The target is a transporter substrate-binding domain-containing protein from Alphaproteobacteria.

Target sequence: MEPFQSRGRLIAGVSFDIPGMGYKDPRTGALSGFEIGVAKAVGEKLVGSADRVDFVQVKDQERIAEIDCGDVDMVVSQLTITPDRAEQVDFSIPYCTTREGILVPAGSPIARFEDLGGRRIAVTRGSVSLRRMTAALPSLPGATLVLTDLSVGNLEAVEAGQADAASNDMINLTMLRMGTGRPEAFTLIDIGARFDPKPFGIAVKKGSPGFVALLNEAIGVMTADGTIHKLLDAAIASFGNVG

Starting minibinder sequence: MTYKEKVEELIDNAKTEEDIEEADKVYEQMREMLLSGNLSKEDQKMVLELINEYALFYMLRFVER

Modelled complex:
Amino acid sequence: MEPFQSRGRLIAGVSFDIPGMGYKDPRTGALSGFEIGVAKAVGEKLVGSADRVDFVQVKDQERIAEIDCGDVDMVVSQLTITPDRAEQVDFSIPYCTTREGILVPAGSPIARFEDLGGRRIAVTRGSVSLRRMTAALPSLPGATLVLTDLSVGNLEAVEAGQADAASNDMINLTMLRMGTGRPEAFTLIDIGARFDPKPFGIAVKKGSPGFVALLNEAIGVMTADGTIHKLLDAAIASFGNVG
Amino acid sequence: MTYKEKVEELIDNAKTEEDIEEADKVYEQMREMLLSGNLSKEDQKMVLELINEYALFYMLRFVER
Repeated sequence: MEPFQSRGRLIAGVSFDIPGMGYKDPRTGALSGFEIGVAKAVGEKLVGSADRVDFVQVKDQERIAEIDCGDVDMVVSQLTITPDRAEQVDFSIPYCTTREGILVPAGSPIARFEDLGGRRIAVTRGSVSLRRMTAALPSLPGATLVLTDLSVGNLEAVEAGQADAASNDMINLTMLRMGTGRPEAFTLIDIGARFDPKPFGIAVKKGSPGFVALLNEAIGVMTADGTIHKLLDAAIASFGNVG
Repeated sequence: MTYKEKVEELIDNAKTEEDIEEADKVYEQMREMLLSGNLSKEDQKMVLELINEYALFYMLRFVER
């Protein structure tokens, strides 16, 4: 029996800084976004109610450690399934698959991956994007990395002129761009053709095959019946309401 | 060309309303395939991955409108 089953509650590690994905309104404390919805829907199936899911913030670099120490039961925070991570945690099947992307100011001369030479690229500590850009630096003469602690920090660095571009998941950049209320101020560039896809899985403690099986069944049903799609629709629609 | 490659090409290249309608039909077909219970575990994984790619396509098209 998993600890969450004995407790009757799930503790989910999520992002708090990404409107549309995982966001905590600093004025009201209300949590919203696609991944909040996914975690709540999983809670309905696994512990009987969305109200039995407790949320804590995890930063990208803390996600695996929070699982290992037992501070969270699961992480739902844009954690790309990779072979090295799968040695450290167990993953569900993907609930979302995205691609590597670049965000730049509108009018930027950066239009493709190769244009990153000589540029300052904002990337978040603990991200696959940091690894990919680090590995790509030999092919991008003069490029440097601007390291951030949160995804919102990448957008802020570009806005402040401290970075020329940000690299992250296309869905992450899209939601951050929409969350500004002025999405036309930025251009997104899909560079996924140069990299493997980015499937997001729910991560749990290594050696949890029963928990993984429950998650896979829940995600499989939610994918097949359109719940995942509706949750994404709701996240996108939320930007029209803040208008 | 494999089924996966054909679906990915359709999703990636849809530009007209007619293309988008065709992608929506394929999305519904993929959901029906999952609900049928007739897929191998390997095919279930492939179809789930394609549905997740459709979700990104949909989101990008929605925000560009």

All structures and binding outcomes here are computed predictions, not experimental measurements.

## Trial 1: Asn52Trp

Binder Asn52, on helix 3, hydrogen-bonds to the backbone of target Pro94 and rests against Cys96 and Thr97. According to the prediction, the Asn52Trp variant binds worse than the incumbent, here the starting design. No reliable complex emerges, so it is only an inference that tryptophan is too bulky beside this target strand.

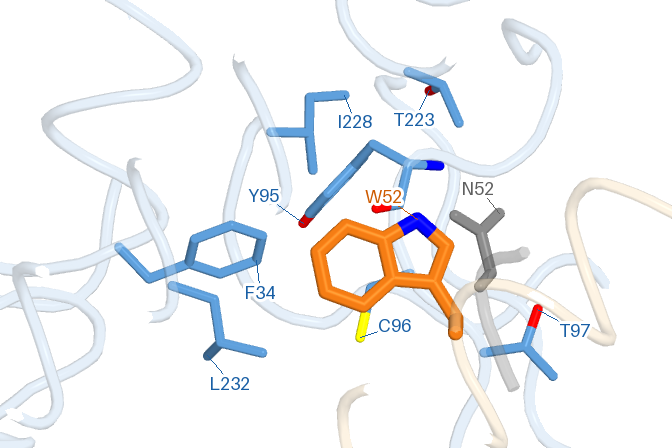
Asn52Trp, with the old side chain gray, the new one orange, and target residues including Tyr95, Cys96 and Thr97 blue. In every panel, a dashed line is a polar contact in that particular model; some don't hold up in repeat predictions, and the text doesn't count them.

## Trial 2: Leu35Ile

Binder Leu35, on helix 2, lies against target Ala224. Leu35Ile seems to diminish predicted affinity. The variant cannot be placed with confidence, leaving no contacts to explain the loss. Isoleucine branches closer to the backbone, which may suit this helical position less well.

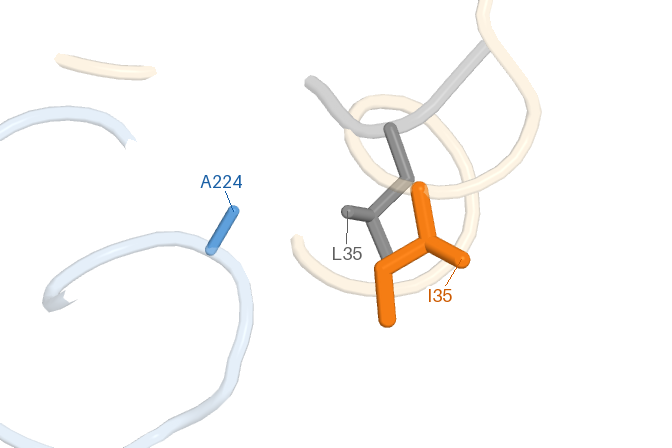
Leu35Ile beside target Ala224.

## Trial 3: Asn52Ser+Ala55Arg+Met59Gln

Along binder helix 3, Asn52 meets target Pro94, Cys96 and Thr97, Ala55 grazes target Leu232, and Met59 sits among target Ile171, Thr174, Met175, Leu232 and Ile236. Modelled binding after the triple substitution is weaker. The binding geometry is uncertain. Bringing polar and charged groups to a largely hydrophobic patch is a plausible cause, but no single substitution can be blamed.

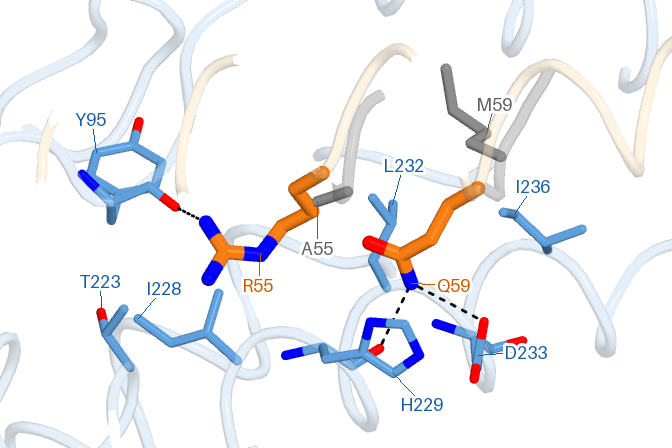
Met59Gln and Ala55Arg with target His229, Leu232 and Ile236.

## Trial 4: Phe62Trp

Binder Phe62, near the end of helix 3, touches target Ile236. The model suggests that Phe62Trp may leave the binder about as potent at binding as the incumbent, which stays. The tryptophan lies against target loop residues Val242 and Gly243 instead, apparently trading one contact for others of similar worth.

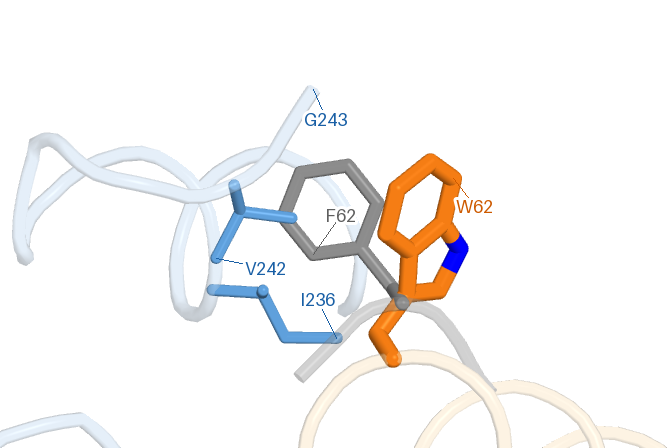
Phe62Trp with target Ile236, Val242 and Gly243.

## Trial 5: Met59Trp

Binder Met59 spans the patch between the target helix bearing Ile171 and Met175 and the one bearing Leu232 and Ile236. The takeaway for Met59Trp is that predicted binding deteriorates. There is no dependable bound structure, but the rigid indole may fit poorly where flexible methionine can adapt.

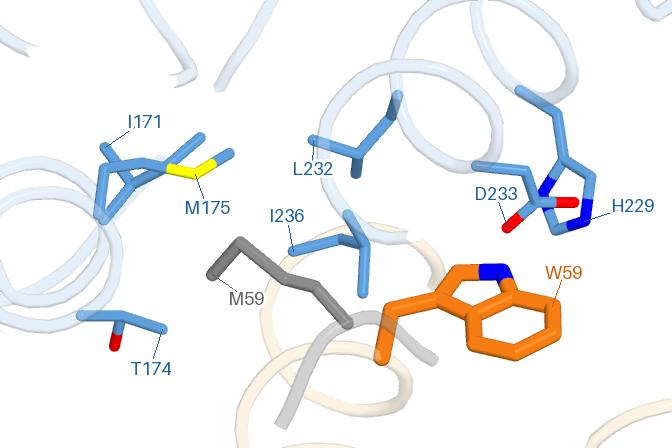
Met59Trp with target Ile171, Met175, Leu232 and Ile236.

## Trial 6: Leu48Trp

Binder Leu48, earlier in helix 3, contacts target Thr223. In simulations of the complex, the Leu48Trp variant is predicted to bind less favorably than the incumbent. Its placement on the target is unresolved, so crowding by the larger side chain is only a possibility.

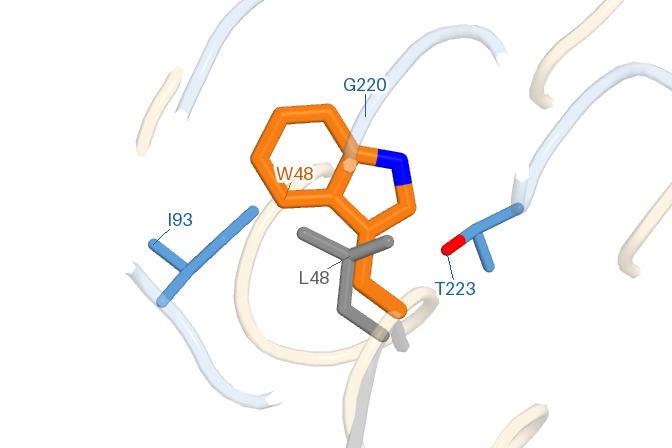
Leu48Trp with target Ile93, Gly220 and Thr223.

## Trial 7: Ala55Met

The methyl group of binder Ala55 only just reaches target Leu232. The Ala55Met variant is predicted to bind far better than the incumbent, and replaces it. Methionine settles against target His229 and Leu232, probably filling space that alanine leaves empty. Arginine is also long, and its charge may be less welcome here, though trial 3 does not isolate that effect.

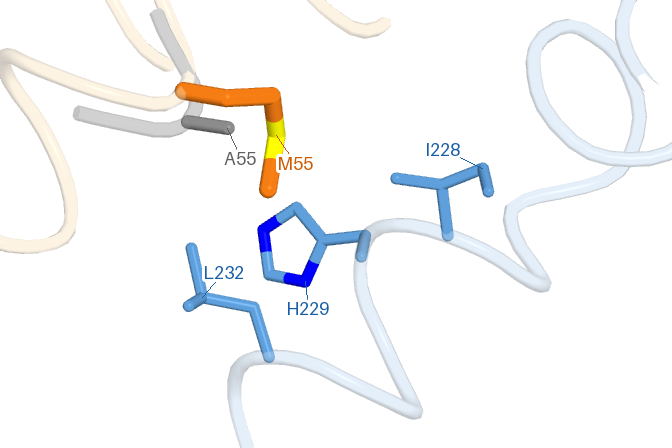
Ala55Met with target Ile228, His229 and Leu232.

## Trial 8: Tyr58Asn

Binder Tyr58, on helix 3, leans on target His229 and Asp233 and hydrogen-bonds to the latter. Tyr58Asn seems to enhance computed affinity, and is carried forward with Ala55Met.

Asn58 hydrogen-bonds to target His229, as binder Tyr27 now does too. Binder Met55 shifts from target Leu232 to Ile228, and binder Val63 reaches target Ile236. The smaller polar side chain may let the helices seat more comfortably around the histidine.

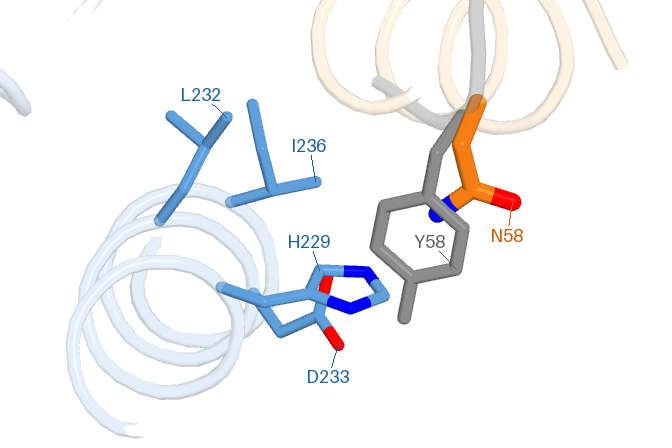
Tyr58Asn with target His229, Leu232 and Asp233.

## Trial 9: Leu60Phe

Binder Leu60, on helix 3, rests on target Met170. Leu60Phe may render the binder far less potent at binding than the incumbent, according to the model. Phenylalanine touches the same methionine, so the contacts do not explain the large drop. The ring's shape may be a poor match here.

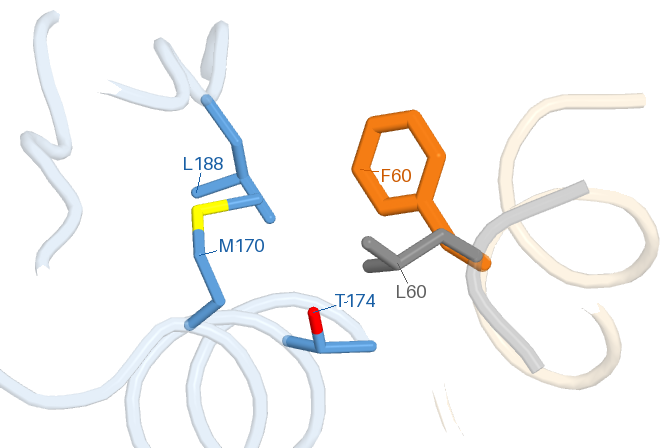
Leu60Phe with target Met170, Thr174 and Leu188.

## Trial 10: Asn38Lys

Binder Asn38 lies in a loop and has no lasting contact with the target. The takeaway for Asn38Lys is that predicted binding holds roughly steady, and the incumbent stays. Lysine finds no regular partner either, which probably explains why the added charge matters little.

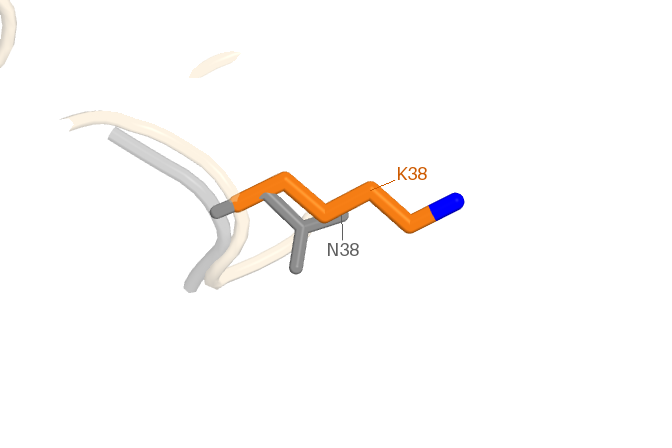
Asn38Lys, with no target residue close enough to be drawn.

## Trial 11: Val63Ala

Binder Val63, at the end of helix 3, touches target Thr174, Met178 and Ile236. In the modelled complex, the Val63Ala variant binds about as favorably as the incumbent, and it is not adopted. Alanine merely brushes those residues, while binder Asn58 gains a hydrogen bond to target Asp233. Either the valine contributes little or the new bond compensates.

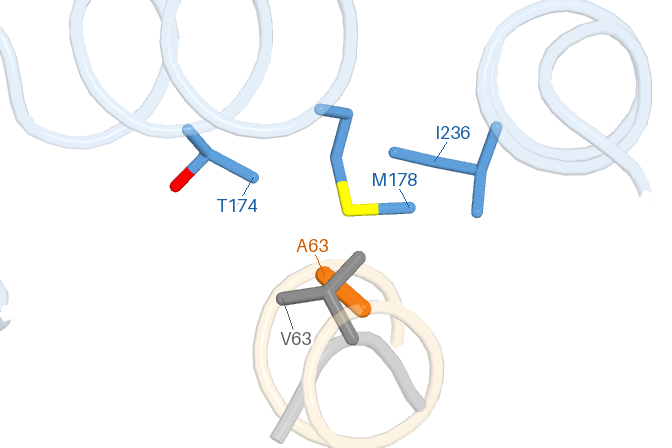
Val63Ala with target Thr174, Met178 and Ile236.

## Trial 12: Asn52His+Met59Phe+Phe62Lys

In the incumbent, Asn52 touches target Cys96 and Thr97, Met59 touches target Ile171, Thr174, Leu232 and Ile236, and Phe62 no longer has a consistent partner. According to the prediction, the triple variant binds better, and it becomes the incumbent.

His52 lies along target Pro94 through Thr97 and hydrogen-bonds to Thr97. Phe59 keeps the methionine's contacts and adds target Met175. Lys62 forms a salt bridge with target Asp233 and touches Ile236. Elsewhere, binder Arg31, Leu48 and Tyr54 gain packing against target Ala224, Pro94 and His229, respectively. Binder Tyr27 loses its hydrogen bond to target His229, while binder Met55 and Val63 leave target Ile228 and Met178.

Fuller hydrophobic coverage, charge pairing and a closer fit to the strand could each help, but their shares cannot be separated.

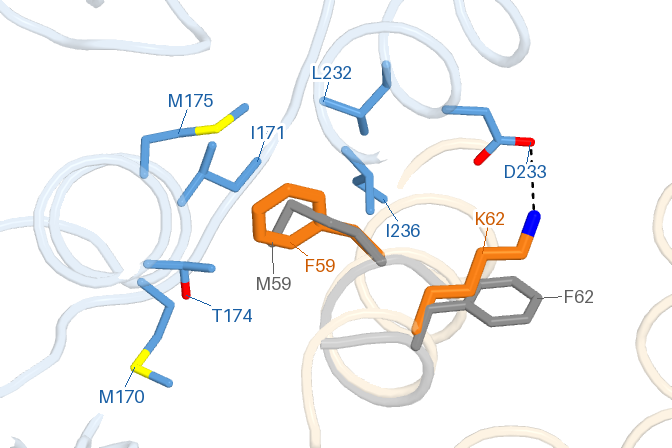
Met59Phe and Phe62Lys with target Ile171, Met175, Asp233 and Ile236.

## Trial 13: Phe59Trp

Binder Phe59 covers target Ile171, Thr174, Met175, Leu232 and Ile236. Phe59Trp appears to lower predicted affinity. Tryptophan keeps these partners and hydrogen-bonds to the backbone of target Leu232, while binder Tyr27 and Met55 recover their earlier contacts. However, binder Leu48 and Tyr54 part from target Pro94 and His229, and binder Asn58 loses a hydrogen bond to target Asp233. The larger ring may shift the whole helix, consistent with trial 5.

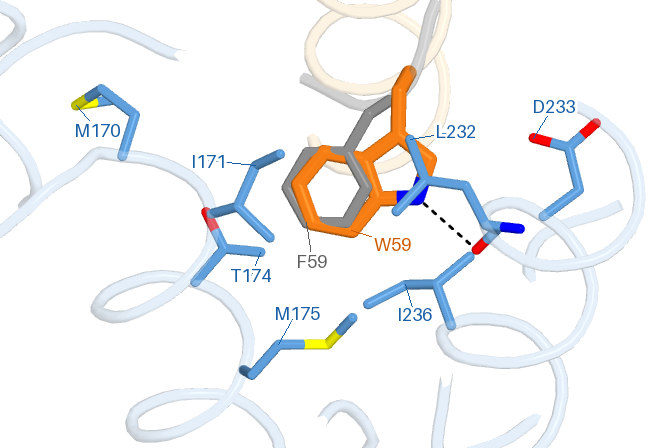
Phe59Trp with target Ile171, Met175, Leu232 and Ile236.

## Trial 14: Tyr27His+Arg31Tyr+Val63Asn

On binder helix 2, Tyr27 touches target His229, and Arg31 rests on target Ala224 while hydrogen-bonding to the backbone of Ala224 and Asp225. Binder Val63 meets target Thr174 and Ile236. Computed binding after these substitutions is much weaker.

His27 keeps the tyrosine's contact. Tyr31 lies on target Ala224 and Gly226 and hydrogen-bonds to His229. Asn63 touches target Ile236, and its backbone hydrogen-bonds to target Arg177. Binder Leu48 and Asn58 again lose target Pro94 and Asp233. Losing arginine's grip on the end of a target helix may be costly, although the other substitutions could also be responsible.

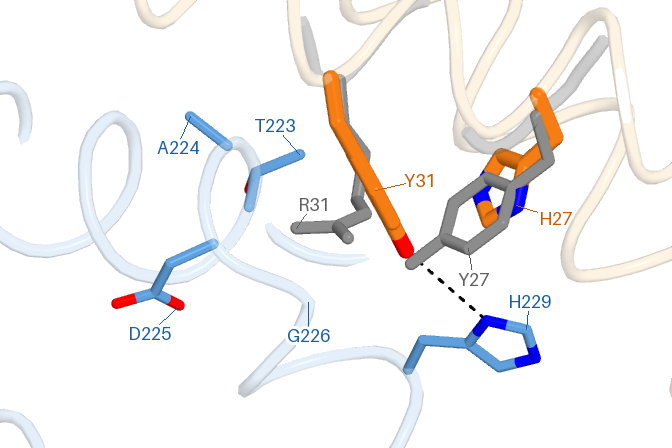
Arg31Tyr and Tyr27His with target Ala224, Asp225, Gly226 and His229.

## Trial 15: Phe59Glu

Binder Phe59 bridges the target's Ile171 and Leu232 helices. Phe59Glu is expected to render the binder less potent at binding than the incumbent. Glutamate leaves target Ile171, Thr174, Met175 and Ile236, lying instead against His229, Leu232 and Asp233 with a hydrogen bond to His229. Lost hydrophobic coverage and repulsion from Asp233 probably outweigh that bond.

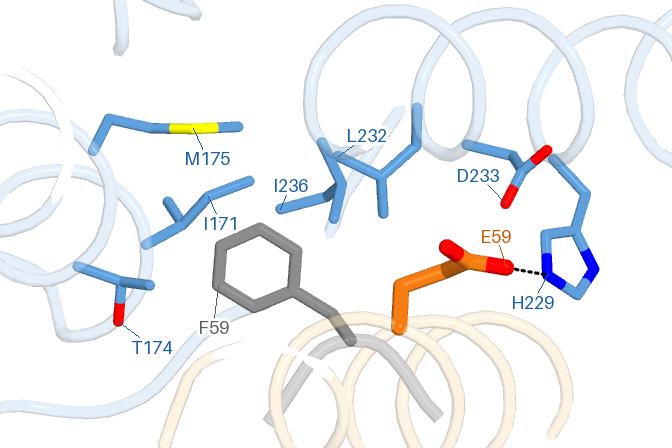
Phe59Glu with target Ile171, His229, Leu232 and Asp233.

## The resulting design

The best design comes from trial 12 and carries Asn52His+Ala55Met+Tyr58Asn+Met59Phe+Phe62Lys. It is predicted to bind far better than the start, with a confidently modelled interface.

Final sequence: MTYKEKVEELIDNAKTEEDIEEADKVYEQMREMLLSGNLSKEDQKMVLELIHEYMLFNFLRKVER

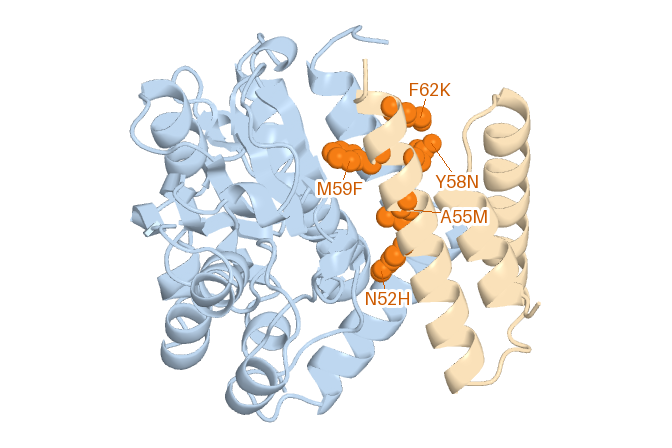
The whole final complex, with the target pale blue, the binder pale orange, and side chains that differ from the start as orange spheres.

## What the target wants

The predictions favor a hydrophobic center on binder helix 3. Methionine at 55, against target His229, gives the clearest single gain. Position 59 suits phenylalanine or methionine, spanning target Ile171, Met175, Leu232 and Ile236.

Around this center, they favor polar partners, notably a compact asparagine at binder 58 for target His229 and Asp233. Binder His52 against target Thr97 and binder Lys62 against target Asp233 are supported only together with Phe59. On helix 2, retaining Arg31 and its bonds to the target backbone looks prudent. Binder positions 38, 62 and 63 tolerate the single substitutions tried.

The predictions disfavor tryptophan at binder 48, 52 or 59, glutamate at 59, isoleucine at 35, and especially phenylalanine in place of Leu60.